# Designing a minibinder against an XdhC family protein

The target is an XdhC family protein from Nannocystis, possibly a single domain of it.

Target sequence: MSRRLSLSTANLAIFTAVTAVLDGVDRRSAALATVIARTGSAPQVIGARLLLHDDGQLRGTVGGGAIEAQVLAACRAVLDDRLPRRIAAHLVRDLGMCCGGSMEVFIEHLEPPRAEAHA

Starting binder sequence: MDEEEILRKIRRILEKAERRGSLDEEEFEELMEHFEALKEHYRRRRREGEGGEVSDEPYIRMLIMVDEFMEELIEARRRLERQ

The two are predicted to dock like this:
């Protein structure tokens, strides 16, 4: 039974949801947050992602806690005005503990293609 | 060939695999083929825009996301084969 890969990673769910929005089968828009840089000893991995749909459904994580709350607020703003955002999150200030680092998170709006535009 | 068609093929495989919680060898191979096609699609668009104004930010992020997911799957396959 070594021929099947377990697919319990958070990235599978995000990848599936992103492709569903971009190919138009999911008509909801979404905000996709991606960790694009970090400094110091921040525990999050560059490339960590979370996806917030316009109906409030959430997938994935960028590290949890206060940083994730800040990212989710920015995602809601992106869902509202469709403008991308880059935020810096300082782990000491946001977590109440000294972790010695910071992160940059890019948040972008995803929307499905227009239905029936060409056929 | 177009982005939406490639994404649709990827999505169908991923949704089926998510329901089962697993991906078999044929699905793995097919998925990798579609990921390579998507990467080539985005690379071509980025290269063709080098001489003019190009909004390459969405393409760059998609390339990075595809690369990261492919590496995850390849690594998971390697771990499975080592058992």
């Amino acid at each position: 039974m070594s021929r099947r890969l377990s697919l319990s990673t958070a990235n599978l769910a995000i990848f599936t949801a992103v492709t569903a929005v971009l190919d138009g089968v999911d008509r909801r828009s979404a905000a996709l947050a991606t960790v694009i840089a970090r400094t110091g000893s921040a525990p999050q991995v560059i490339g960590a992602r979370l996806l917030l749909h316009d109906d409030g459904q959430l997938r994935g994580t960028v590290g949890g806690g206060a940083i994730e709350a800040q990212v989710l607020a920015a995602c809601r703003a992106v869902l509202d005005d469709r403008l991308p955002r880059r935020i810096a999150a300082h782990l000491v200030r946001d977590l109440g503990m000294c972790c010695g680092g910071s992160m940059e998170v890019f948040i972008e709006h995803l929307e499905p293609p227009r239905a029936e535009a060409h056929a | 060939m177009d982005e939406e068609e490639i994404l649709r093929k990827i999505r169908r495989i991923l949704e089926k695999a998510e329901r089962r919680g697993s991906l078999d060898e044929e699905e793995f191979e097919e998925l990798m083929e579609h990921f390579e096609a998507l990467k080539e699609h985005y690379r071509r668009r980025r290269r063709e825009g080098e001489g003019g104004e190009v909004s390459d930010e969405p393409y760059i992020r998609m390339l990075i996301m595809v690369d990261e997911f492919m590496e995850e799957l390849i690594e998971a396959r390697r771990r499975l084969e080592r058992q």

All structures and binding effects described here come from computation, not from experiment.

## The target's Glu108 and Asp23

What happens with Met62→Arg, in the binder's third helix?

The variant ranks higher and becomes the parent, the design on which further swaps are made. Arg62 keeps methionine's contact with target Leu22 and adds a salt bridge to target Glu108. Arginine probably suits this spot because its hydrocarbon stem can lie against the leucine while its charged tip reaches the acid.

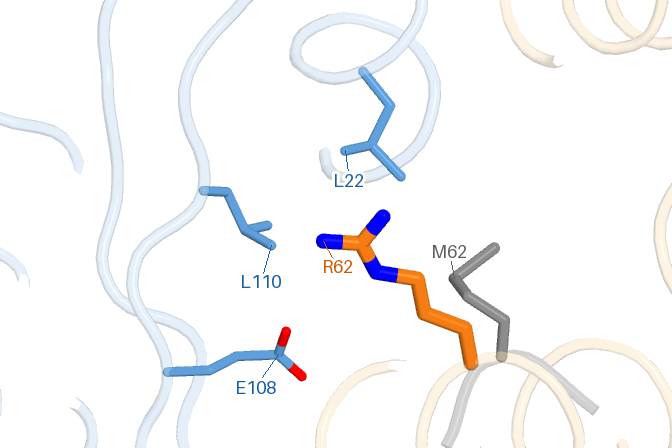
Met62→Arg near target Leu22, Glu108 and Leu110, with the old side chain gray, the new one orange and target residues blue. In every panel, a dashed line is a polar contact in that particular model; the discussion ignores those that don't recur across predictions.

How does Glu4→Leu + Arg11→Ile, in the first helix, fare?

It ranks far lower, and the parent stays. In the parent, Glu4 rests against target Asp23, while Arg11 forms a salt bridge with that aspartate and a hydrogen bond to the target's Thr19 backbone. Isoleucine can make neither bond, but the variant cannot be placed reliably on the target, so its contacts are unknown.

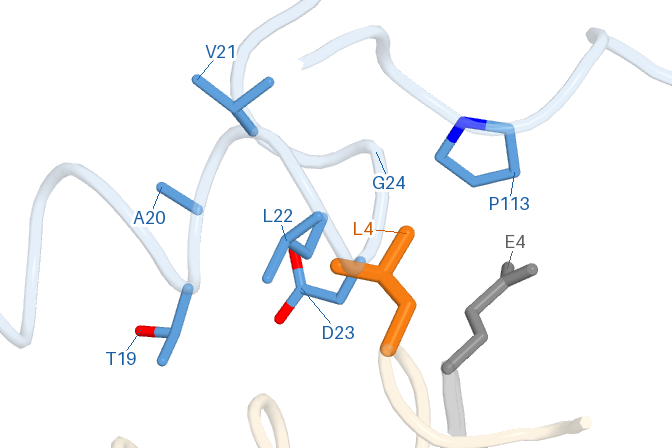
Glu4→Leu, overlaid on the parent's pose, with target Thr19 through Gly24 and Pro113.

## Along the target's Phe15 helix

What does Glu18→Met do, late in the binder's first helix?

It is predicted to be tolerated, without gain, and is not kept. Glu18 only grazes target Arg4 and Leu12, whereas methionine settles against target Leu12, Ala13 and Thr16. Contacts lost by binder Glu57 and Arg61 may offset this packing.

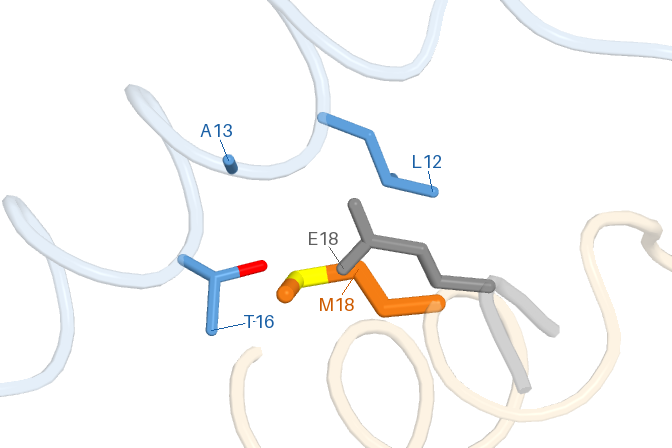
Glu18→Met with target Leu12, Ala13 and Thr16, the parent overlaid on the new pose.

Does Ile10→Leu, also in the first helix, matter?

This variant is predicted to bind worse and is dropped. Ile10 just brushes target Phe15, and leucine makes no lasting contact. Farther away, binder Glu57 and Arg62 lose their salt bridges, perhaps because the altered branching changes how the binder's helices fit together.

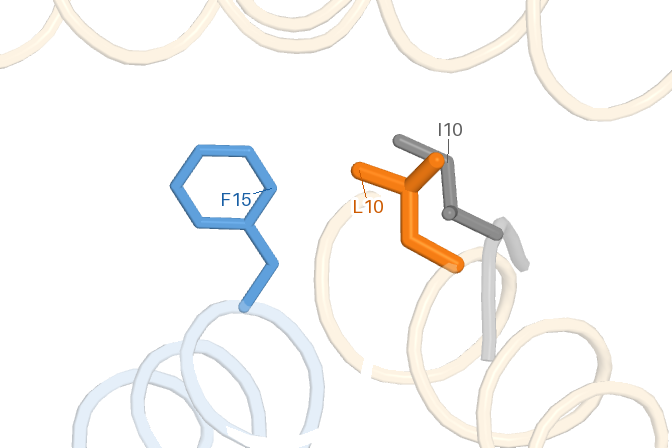
Ile10→Leu with target Phe15.

What follows from Met65→Ser + Leu73→Ala, in the third helix?

The pair is predicted to destabilize the complex, so the parent stands. Met65 lies against target Phe15, Val18 and Arg49, and Leu73 against target Leu7. The shorter replacements hardly reach the target. Lost hydrophobic packing is the likely cost, though neither swap is tested alone.

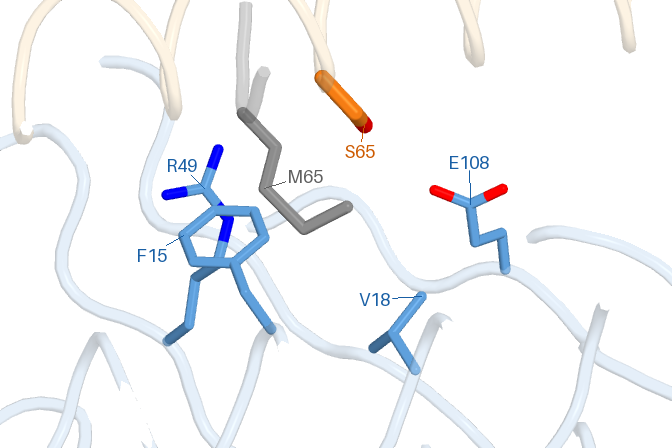
Met65→Ser with target Phe15, Val18, Arg49 and Glu108.

## Polar contacts across the interface

How does Glu57→Phe, early in the third helix, compare?

It ranks about level with the parent and is not adopted. Glu57 forms a salt bridge with target Arg86 and leans on target Phe106; phenylalanine keeps only the latter contact. Either the bridge adds little or aromatic packing makes up for it.

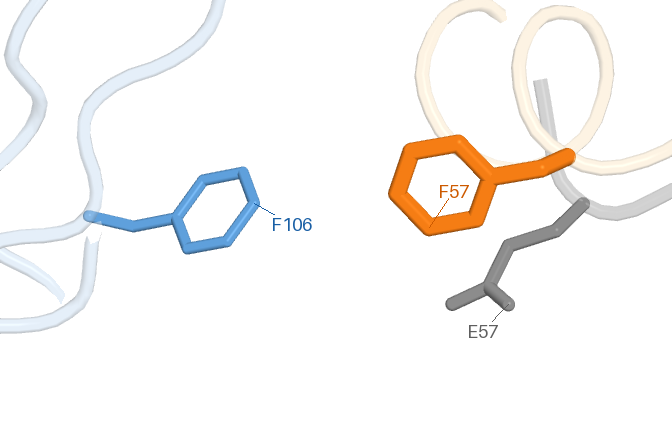
Glu57→Phe with target Phe106, the parent overlaid on the new pose.

What about Glu4→Asp + Glu72→Pro, in the first and third helices?

The combination is predicted to be very damaging and is discarded. The shorter Asp4 scarcely reaches target Asp23. Glu72 hydrogen-bonds to the target's Asn11 and Ser8 backbone, while proline holds no steady contact and may distort the helix. The bridge from binder Arg62 to target Glu108 also disappears.

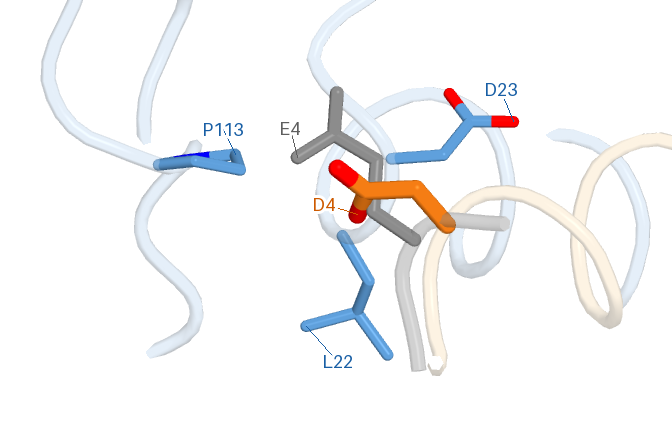
Glu4→Asp with target Leu22, Asp23 and Pro113.

Where does Arg11→His + Phe69→Met, in those same helices, rank?

It ranks lower, leaving the parent in place. His11 hydrogen-bonds to target Thr16 and Thr19 but lacks arginine's salt bridge to target Asp23. Met69 retains phenylalanine's contact with target Phe15 but not with Leu12. The missing charge, the missing ring or both could be responsible.

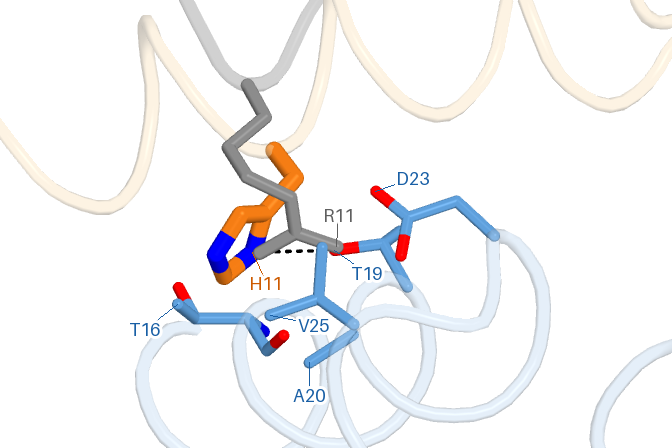
Arg11→His with target Thr16, Thr19, Ala20, Asp23 and Val25.

## The target's N-terminal segment and the rim

What is the effect of Leu23→Met + Leu80→Tyr, in the loop after the first helix and late in the third?

The variant is predicted to bind better and becomes the parent. Met23 packs against target Leu5, which Leu23 only skims. Tyr80 covers target Arg3, Arg4 and Leu5, as Leu80 does. A flexible methionine and a broad ring may fit this target loop more closely, but their contributions cannot be separated.

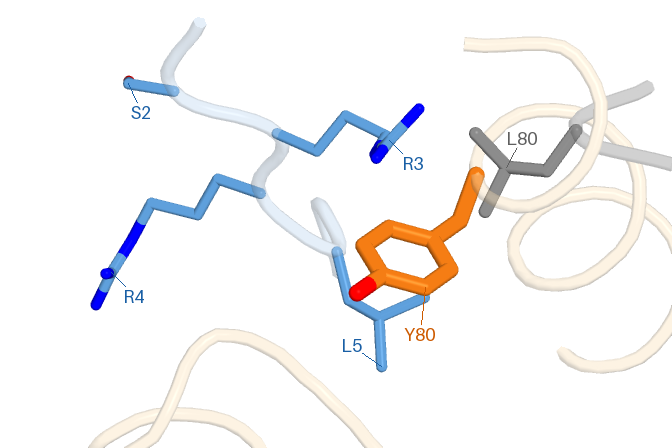
Leu80→Tyr with target Ser2, Arg3, Arg4 and Leu5.

How does the complex respond to Glu57→Asp + Arg79→Gln, at opposite ends of the third helix?

These swaps are predicted to destabilize it and are left behind. Asp57 loses glutamate's contacts with target Arg86 and Phe106, and Gln79 loses arginine's faint touch on target Ser6. The binder also shifts, breaking the backbone hydrogen bond between its Gly21 and target Leu5, so the cost may be spread across the interface.

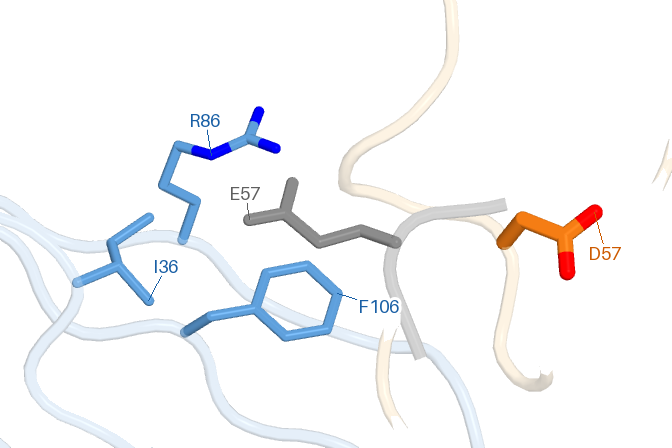
Glu57→Asp with target Ile36, Arg86 and Phe106.

What comes of Glu3→Phe + Gln83→Glu, at the binder's two ends?

The variant ranks much lower and is rejected. Either side chain at position 3 is only fleetingly near target Leu22. Gln83 rests on target Arg3, but Glu83 does not, despite its complementary charge. Binder Glu18 and Gly21 also lose backbone hydrogen bonds to target Arg4 and Leu5. A looser hold there may contribute, though the contacts do not fully explain so large a drop.

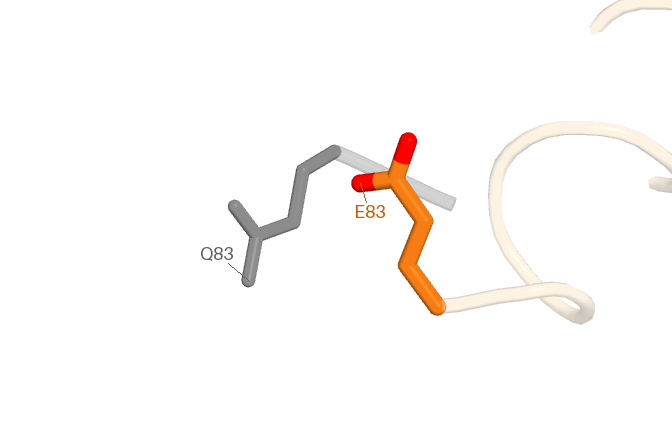
Gln83→Glu, the parent overlaid on the new pose, with no target residue close enough to draw.

What does Ala17→Pro + Glu18→Leu do near the end of the first helix?

The ranking is essentially unchanged, and the parent is retained. Pro17, like alanine, hardly meets target Leu5. Leu18 trades a backbone hydrogen bond with target Arg4 for packing against target Leu12. Proline may be less disruptive near this helix's end than it would be midway along.

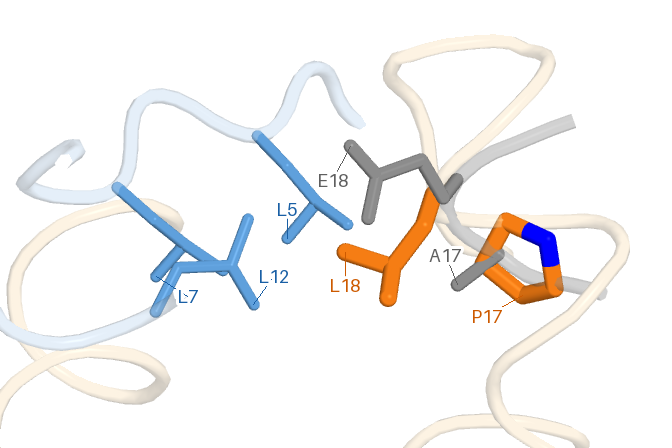
Ala17→Pro + Glu18→Leu with target Leu5, Leu7 and Leu12.

## The target's Phe106 and Asn11 regions

How does Glu3→Asp + Pro58→Val, in the first and third helices, perform?

It is predicted to bind about as well as the parent and is not carried forward. Asp3 gives up a marginal contact with target Leu22. Val58 keeps proline's contact with target Phe106 and adds target Pro84 and Glu108. Losses elsewhere, including binder Glu4 and Leu7 leaving target Asp23, may cancel any benefit.

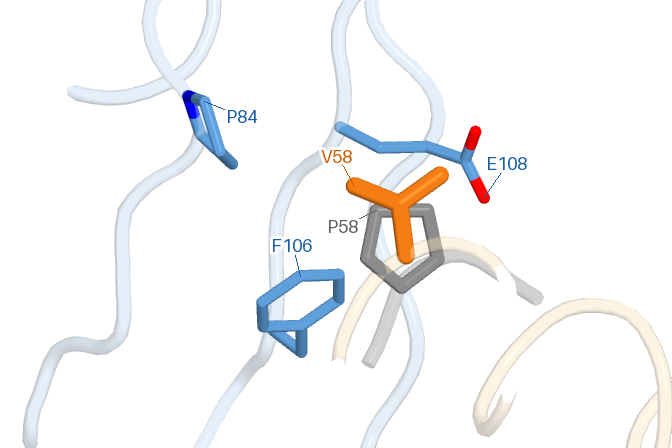
Pro58→Val with target Pro84, Phe106 and Glu108.

And Tyr42→Trp + Glu72→Leu, in the second and third helices?

This pair is predicted to bind far worse, so the parent remains. Both aromatics at position 42 merely graze target Leu22. Leu72 finds target Leu7 but cannot make glutamate's hydrogen bonds to target Thr9 and Asn11, and the binder moves. Together with the Pro72 variant, this suggests that those polar contacts matter, although each variant carries another swap.

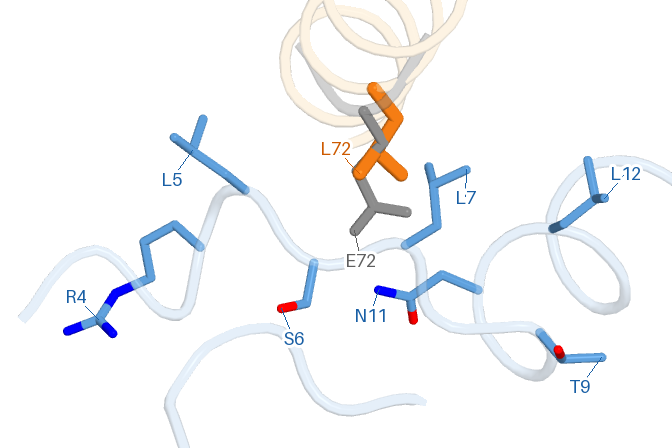
Glu72→Leu with target Arg4 through Leu7, Thr9, Asn11 and Leu12.

What results from Glu18→Gln + Glu57→Asp, in the first and third helices?

It is predicted to be damaging and is set aside. Gln18 leaves target Arg4 for Leu12 and Ala13 and a hydrogen bond to Thr16. Asp57 again lets go of target Arg86 and Phe106, and again the binder shifts. Since other swaps at position 18 are tolerated, the short aspartate is the likelier cause.

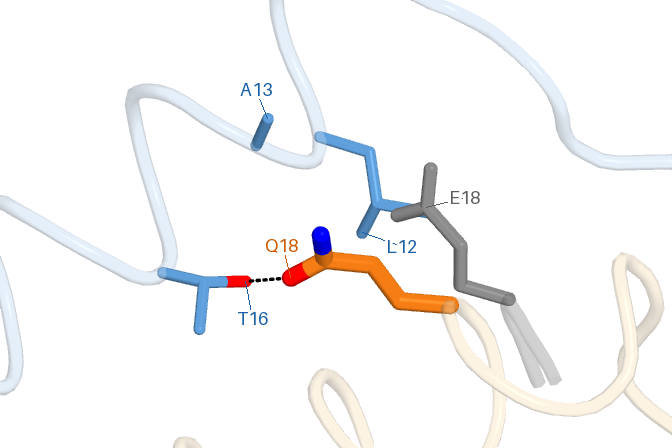
Glu18→Gln with target Leu12, Ala13 and Thr16, the parent overlaid on the new pose.

How does Val54→Leu + Pro58→Ala, early in the third helix, turn out?

It is predicted to be advantageous, and both swaps are kept. Leu54 packs against target Pro84, which valine scarcely reaches. Ala58 preserves proline's contact with target Phe106 and may favor a more regular helix. Farther along, binder Glu72 and Leu73 gain contact with target Leu12. Either swap or both could account for the gain.

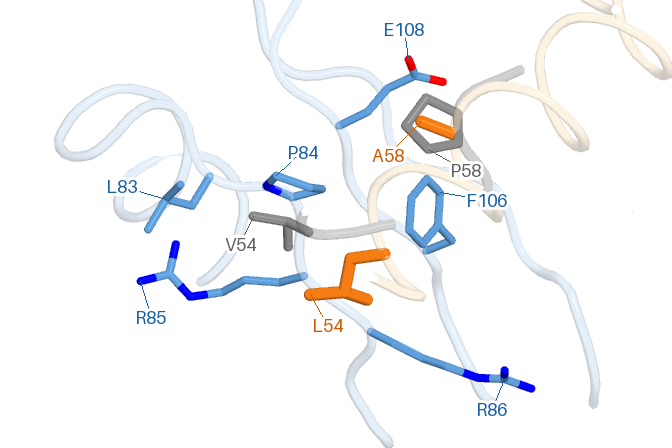
Val54→Leu + Pro58→Ala with target Leu83 through Arg86, Phe106 and Glu108.

## The whole interface

The best design carries Leu23→Met + Val54→Leu + Pro58→Ala + Met62→Arg + Leu80→Tyr. It ranks far higher than the starting binder, and its interface is predicted with confidence.

Final binder sequence: MDEEEILRKIRRILEKAERRGSMDEEEFEELMEHFEALKEHYRRRRREGEGGELSDEAYIRRLIMVDEFMEELIEARRRYERQ

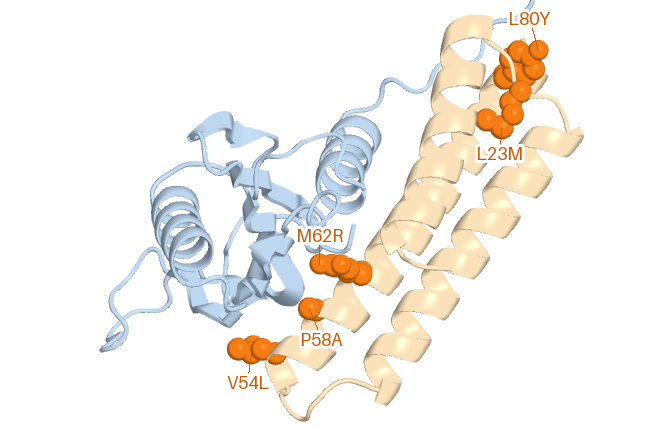
The final complex, with the target pale blue, the binder pale orange and side chains that differ from the start as orange spheres.

The predictions favor a hydrophobic center, with binder Met65, Phe69 and Leu73 covering target Leu12, Phe15 and Val18. Around it they favor long, charged side chains: Arg11 for target Asp23, Arg62 for target Glu108, and Glu72 for target Thr9 and Asn11. Only Arg62 has its benefit isolated by a single swap.

At the edges, they favor binder Met23, Tyr80 and Gln83 along target Arg3 to Leu5, and Leu54 with Ala58 against target Pro84 and Phe106. Binder position 57 accepts glutamate or phenylalanine, and position 18 tolerates hydrophobic side chains without gain.

The predictions argue against leucine at binder position 10. On the less certain evidence of paired swaps, they also disfavor shrinking or replacing the central hydrophobic residues, removing Arg11 or Glu72, shortening position 57 to aspartate, and placing glutamate at position 83.